# Fitting a nanobody to ribosome-binding factor A

The surface this nanobody comes to cover on ribosome-binding factor A is mostly helical, with a little loop, and it mixes hydrophobic side chains with charged ones, many of them acidic.

Target sequence: MSVRTQRVAKLMHREIAGILAREFPDKSMVTVIGARVTRDLSIAYVDVSILVDSTEERQDIFDTLVEHSAAIRKLLAQRIRHQMRAVPSIRFSLDNSQETGRKIDLLLDRIKEQKNNK

Starting nanobody: QVQLVESGGGSVQAGGSLRLSCAASGYTSSIAVFGWFRQAPGKEREGVAALNTRDGSTYYADSVKGRFTVSLDNAKNTVYLQMNSLKPEDTALYYCAARWLFLVLNTDPEEYSYWGQGTQVTVSA

Predicted complex (target, then binder):
């Protein structure tokens, strides 16, 4: 990844995170955890984490986010038009790595409890 | 998950008034915008009013401006549609809807994620 694409990826991460924090009523619900861009800067791939208890609700929130990606791109364009000639299209992906880590921690705690009880 | 339940529909003569209620339950802190929509028989669903939960701003369709008022009771998680000076043309099934994102305030039904079952309003001449 070139220095130019790394710089744009950092810009996408920062600006999209700010837009999502403003546009969702619960600021903690959606977190941008990573961003990368294509070499031609035409597409930004943005990984989000959605912190809710229900898997179905997490998917509903993510689907809503994807449905509004064009509106989010329009807001992005307003924020960065002086920094870039063309604004990347946004492709969101749902990251479940925080939930996976939580499940592993819970399993380890259960194993420790079983050992202590014996 | 958000559930929306409308009430307050009924029959009224032209010139009369009705107040519709929409009670929201579930993860209601996630609701950015409430909307009211209506659908008359044989017609497409149309937007009536919308309310931004952050700043209280409202949007009204031209056909209802000055006659209808949307409001929110945050303590009850209930949005209201006060309908005055009703006309036979207002006869429709009225829906409450909600969306997660603030965006630009509008009544585009494709932007709304949750929908109530509808309540019938009938206005006789």

Every structure here is a computed prediction, and every outcome comes from scoring its interface rather than from measurement. Residues are numbered sequentially along each chain, not by an antibody scheme, and CDR1, CDR2 and CDR3 are the binder's variable loops. Each variant is made from the running best, initially the starting nanobody, and compared with it. All edits are to the binder.

## 1. Ser29Phe

Q: The starting design has no reliable placement on the target, so Ser29 in CDR1 has no known contacts. What happens when this small polar residue becomes a large aromatic one?

A: The variant is inferior by the score. Its placement is also uncertain, so contacts cannot explain why.

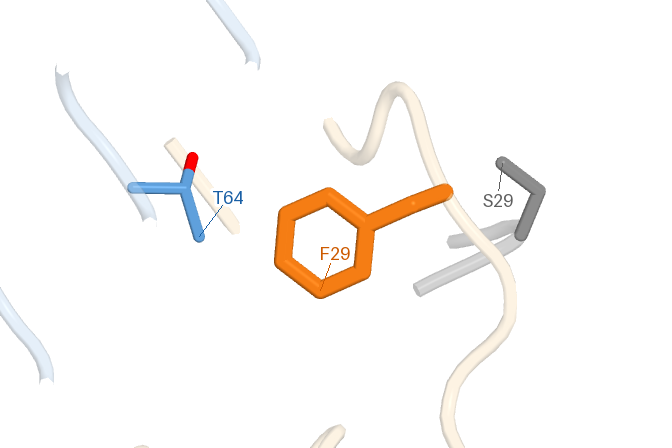
Ser29Phe, with the old binder laid onto the new pose, showing the old side chain in gray, the new one in orange and target Thr64 in blue. In every panel, a dashed line is a polar contact in that particular model; a bond that most other predictions lack is treated as absent in the text.

## 2. Leu103Asn+Ser113Tyr

Q: Neither of these CDR3 residues has an established partner. How does the binder fare with a polar amide at 103 and an aromatic ring at 113?

A: By the score, this pair is inferior. The binder still finds no convincing position, and the two effects cannot be separated.

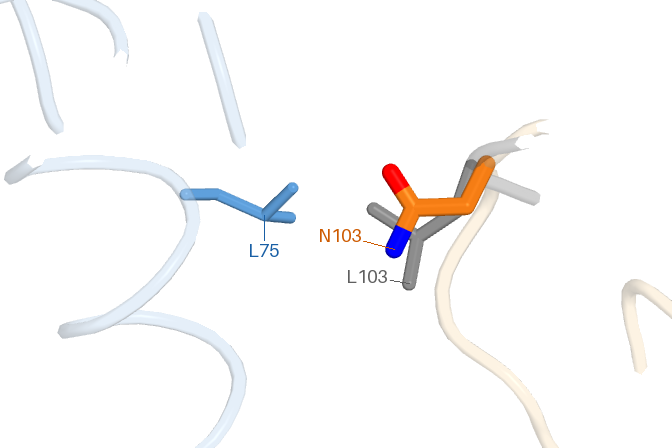
Leu103Asn with target Leu75, the old binder laid onto the new pose.

## 3. Arg54Trp+Glu111His

Q: Arg54 in CDR2 and Glu111 in CDR3 likewise have no dependable contacts. What comes of trading both charged side chains for rings?

A: The result is inferior by the score. Docking remains unresolved, and the starting design stays the running best.

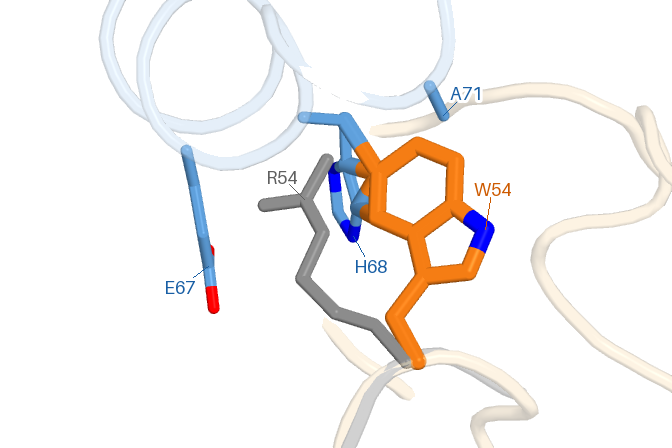
Arg54Trp with target Glu67, His68 and Ala71, the old binder laid onto the new pose.

## 4. Trp100His

Q: Trp100 is a bulky CDR3 residue with no defined partner. What does a smaller, more polar ring do here?

A: This variant is far superior by the score and becomes the running best. The binder now takes a definite position, with His100 against target Phe24, Ile61 and Thr64. Histidine probably fits between the target's loop and helix where tryptophan is too large.

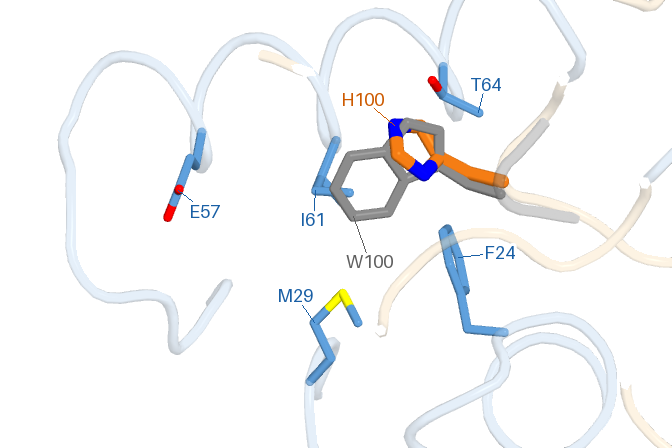
Trp100His with target Phe24, Met29, Glu57, Ile61 and Thr64.

## 5. Leu101Ser

Q: Leu101 in CDR3 rests against target Glu23, Phe24, Thr64 and His68. What follows when it becomes serine?

A: The design is far inferior by the score and loses its reliable placement. A short hydroxyl side chain presumably cannot replace the hydrophobic bulk that spans the target's loop and helices.

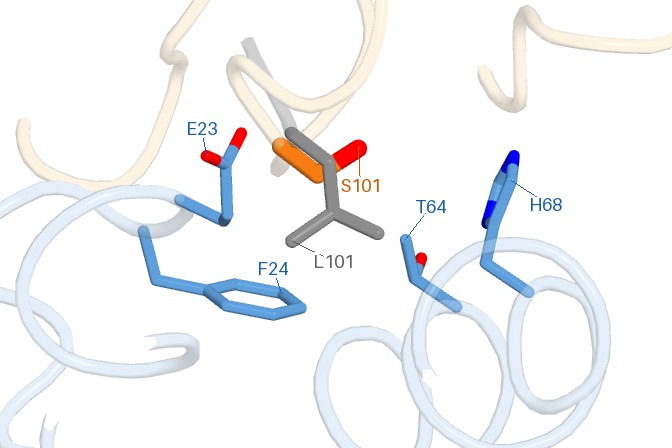
Leu101Ser with target Glu23, Phe24, Thr64 and His68.

## 6. Phe102Asp

Q: Phe102 in CDR3 lies against target Glu23, Phe24 and Pro25, and its backbone hydrogen-bonds to that of Glu23. How does aspartate compare?

A: By the score it is far inferior, and no trustworthy pose remains. A likely reason is that it removes nonpolar surface while placing a negative charge beside target Glu23.

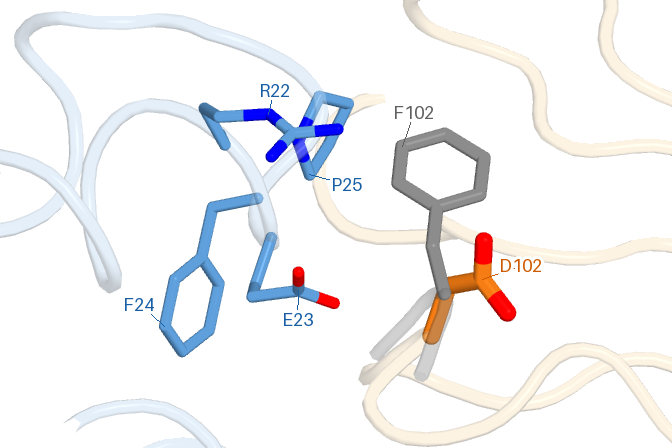
Phe102Asp with target Arg22, Glu23, Phe24 and Pro25.

## 7. Ser30Arg+Leu103Phe

Q: Ser30 in CDR1 grazes target Pro25, Met29 and Ile61. Leu103 sits against target His68 and Ala71, its backbone hydrogen-bonded to Glu23. What if both side chains grow?

A: The combination is far inferior by the score, and the placement becomes uncertain. Crowding is plausible, but either edit could be responsible.

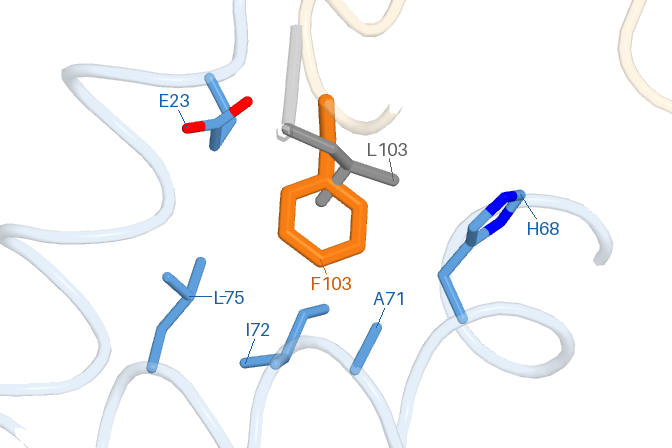
Leu103Phe with target Glu23, His68, Ala71, Ile72 and Leu75.

## 8. Phe34Ala+Leu101Met

Q: Phe34 in CDR1 has no consistent target contact, while Leu101 meets target Glu23, Phe24, Thr64 and His68. What happens with alanine at 34 and methionine at 101?

A: The variant is superior by the score, and both edits join Trp100His in the running best. Met101 keeps leucine's partners and also reaches target Ile72. Its longer, flexible chain may fill the site better, though an indirect contribution from Ala34 cannot be excluded.

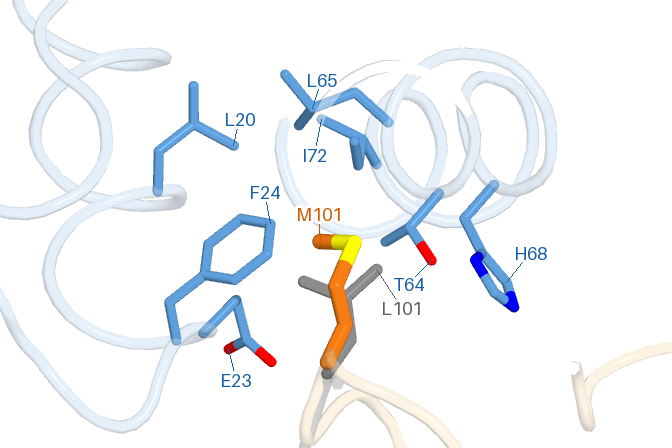
Leu101Met with target Leu20, Glu23, Phe24, Thr64, Leu65, His68 and Ile72.

## 9. Tyr27Phe+Phe102Thr

Q: Tyr27 in CDR1 leans on target Glu57, and Phe102 covers target Glu23, Phe24 and Pro25. What results from removing the tyrosine's hydroxyl and putting threonine at 102?

A: This pair is far inferior by the score. Phe27 touches target Glu56 and Glu57. Thr102 adds hydrogen bonding with target Glu23 but leaves Phe24 and Pro25. Binder His100 also loses target Phe24, while Arg54 gains a hydrogen bond to the backbone of target Ala21. The new bonds evidently do not compensate; threonine's polarity or branching, or the missing hydroxyl at 27, may be the cost.

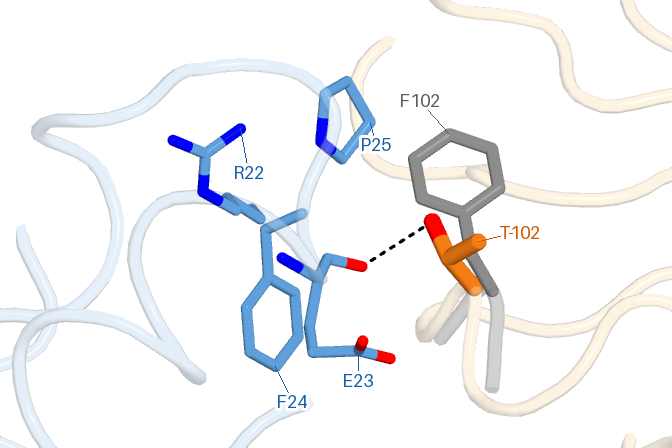
Phe102Thr with target Arg22, Glu23, Phe24 and Pro25.

## 10. Phe102Leu+Val104Gly

Q: Phe102 contacts target Glu23, Phe24 and Pro25, whereas nearby Val104 has no regular partner. How do leucine and glycine fare in their places?

A: The score is about level, so the running best stands. Leu102 holds target Glu23 with added backbone hydrogen bonding but gives up Phe24 and Pro25. Binder His100 loses target Phe24, and Leu103 loses target Ala71. Meanwhile, Met101 gains target Leu65, and Arg54 meets target Pro25 and shifts its hydrogen bond from Arg22 to Ala21. The ring at 102 therefore seems dispensable here, perhaps because leucine is also hydrophobic.

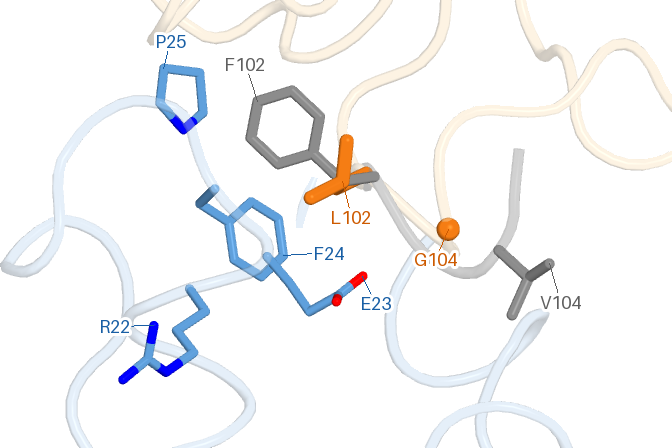
Phe102Leu+Val104Gly with target Arg22, Glu23, Phe24 and Pro25.

## 11. Arg54Leu+Met101Ile

Q: Arg54 hydrogen-bonds to the backbone of target Arg22, and Met101 nestles among target Glu23, Phe24, Thr64, His68 and Ile72. What if both become branched hydrophobic residues?

A: By the score, the variant is far inferior, and it has no dependable placement. Leucine's side chain cannot make arginine's hydrogen bond, and isoleucine, branching close to the backbone, may fit where leucine and methionine do only with strain. Either could explain the drop.

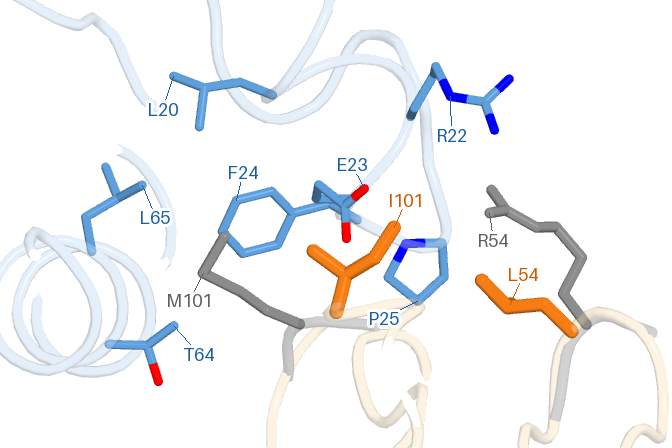
Arg54Leu+Met101Ile laid onto the earlier design's pose, with target Leu20, Arg22, Glu23, Phe24, Pro25, Thr64 and Leu65.

## 12. Ser29Thr+Ser113Gly

Q: Ser29 brushes target Pro25, and Ser113 lightly meets target Thr64 and Glu67. What comes of adding a methyl group to one and removing the other's side chain?

A: The score hardly moves, and neither edit is kept. Thr29 still brushes target Pro25, while Gly113 has no lasting contact, suggesting that both positions are peripheral.

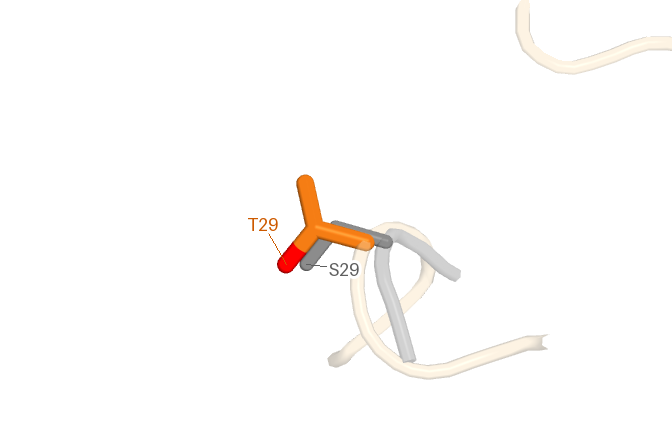
Ser29Thr, with no target residue close enough to draw.

## 13. Ser113Lys

Q: Ser113 only skims target Thr64 and Glu67. What does a long, positively charged side chain do here?

A: It is roughly equivalent by the score and is not carried forward. Lys113 lies against target Asp60, binder Gln1 hydrogen-bonds to target Glu56, and Tyr27 reaches target Val52. However, Leu103 leaves target Ala71, and Glu111 loses its backbone hydrogen bond to target His68. The gains and losses may cancel.

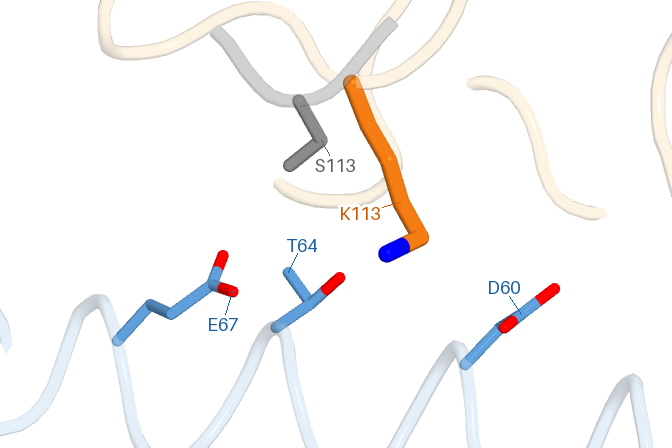
Ser113Lys with target Asp60, Thr64 and Glu67.

## 14. Tyr114Ser

Q: Tyr114 in CDR3 makes glancing contact with target Asp60. What happens when it shrinks to serine?

A: The designs are comparable by the score, and the running best stays. Ser114 has no consistent partner, and binder His100 loses target Phe24. The tyrosine ring apparently contributes little.

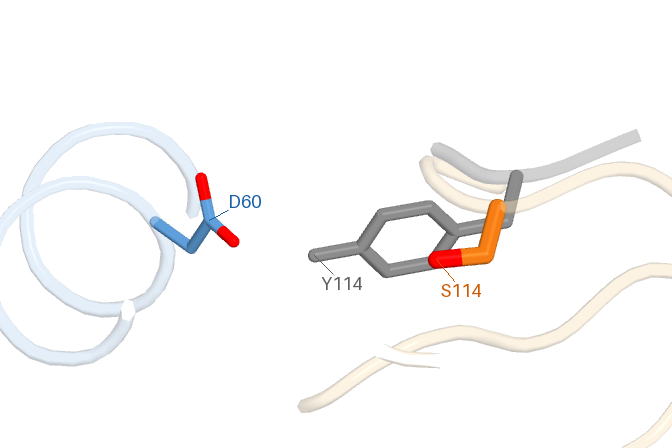
Tyr114Ser with target Asp60.

## 15. Ala32Tyr

Q: Ala32 in CDR1 sits against target Pro25. How does the much larger tyrosine compare?

A: It is far inferior by the score. Tyr32 contacts target Glu23, Phe24 and Pro25, but binder Phe102 loses the latter two. Arg54 loses its hydrogen bond to target Arg22 while gaining Pro25, and Met101 gains target Leu65. Similar shifts are tolerated in variant 10, so they do not fully explain the drop; the tyrosine itself may crowd the target's loop.

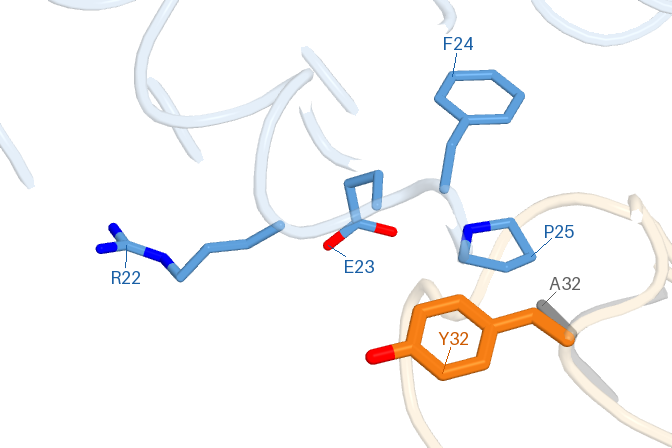
Ala32Tyr with target Arg22, Glu23, Phe24 and Pro25.

## What this target wants from a binder

The overall best is variant 8, carrying Phe34Ala+Trp100His+Leu101Met. It is far superior to the start by the score, and its interface is predicted with moderate confidence.

Final sequence: QVQLVESGGGSVQAGGSLRLSCAASGYTSSIAVAGWFRQAPGKEREGVAALNTRDGSTYYADSVKGRFTVSLDNAKNTVYLQMNSLKPEDTALYYCAARHMFLVLNTDPEEYSYWGQGTQVTVSA

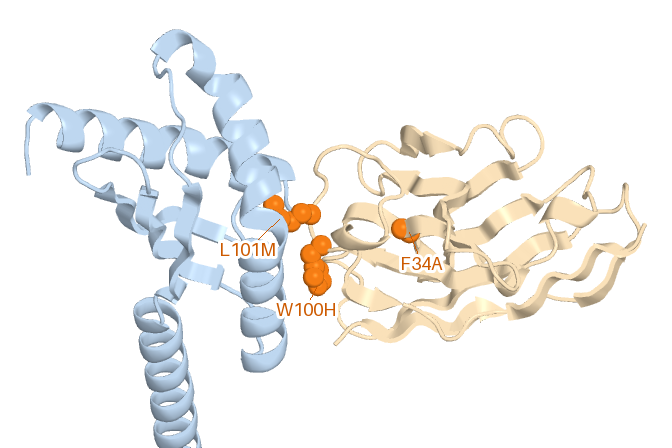
The whole final complex, with the target in pale blue, the binder in pale orange and side chains that differ from the start as orange spheres.

The predictions favor an interface carried by binder positions 100 to 103. They prefer histidine to tryptophan at 100, beside target Phe24, Ile61 and Thr64. At 101 they favor a hydrophobic chain, either leucine or, best when tested together with Ala34, methionine. Position 102 suits a nonpolar residue such as phenylalanine, with leucine tolerated alongside Gly104. Leucine at 103 covers target His68 and Ala71, and the backbones of both 102 and 103 hydrogen-bond to target Glu23.

Around this core, Tyr27 meets target Glu57, a small Ala32 meets target Pro25, Arg54 bonds to the backbone of target Arg22, and Glu111 engages target His68. Binder positions 113 and 114 appear more forgiving. The predictions disfavor serine at 101, aspartate at 102 and tyrosine at 32. Threonine at 102, isoleucine at 101 and phenylalanine at 103 also warrant caution, although each fares poorly in the company of another edit that may share the blame.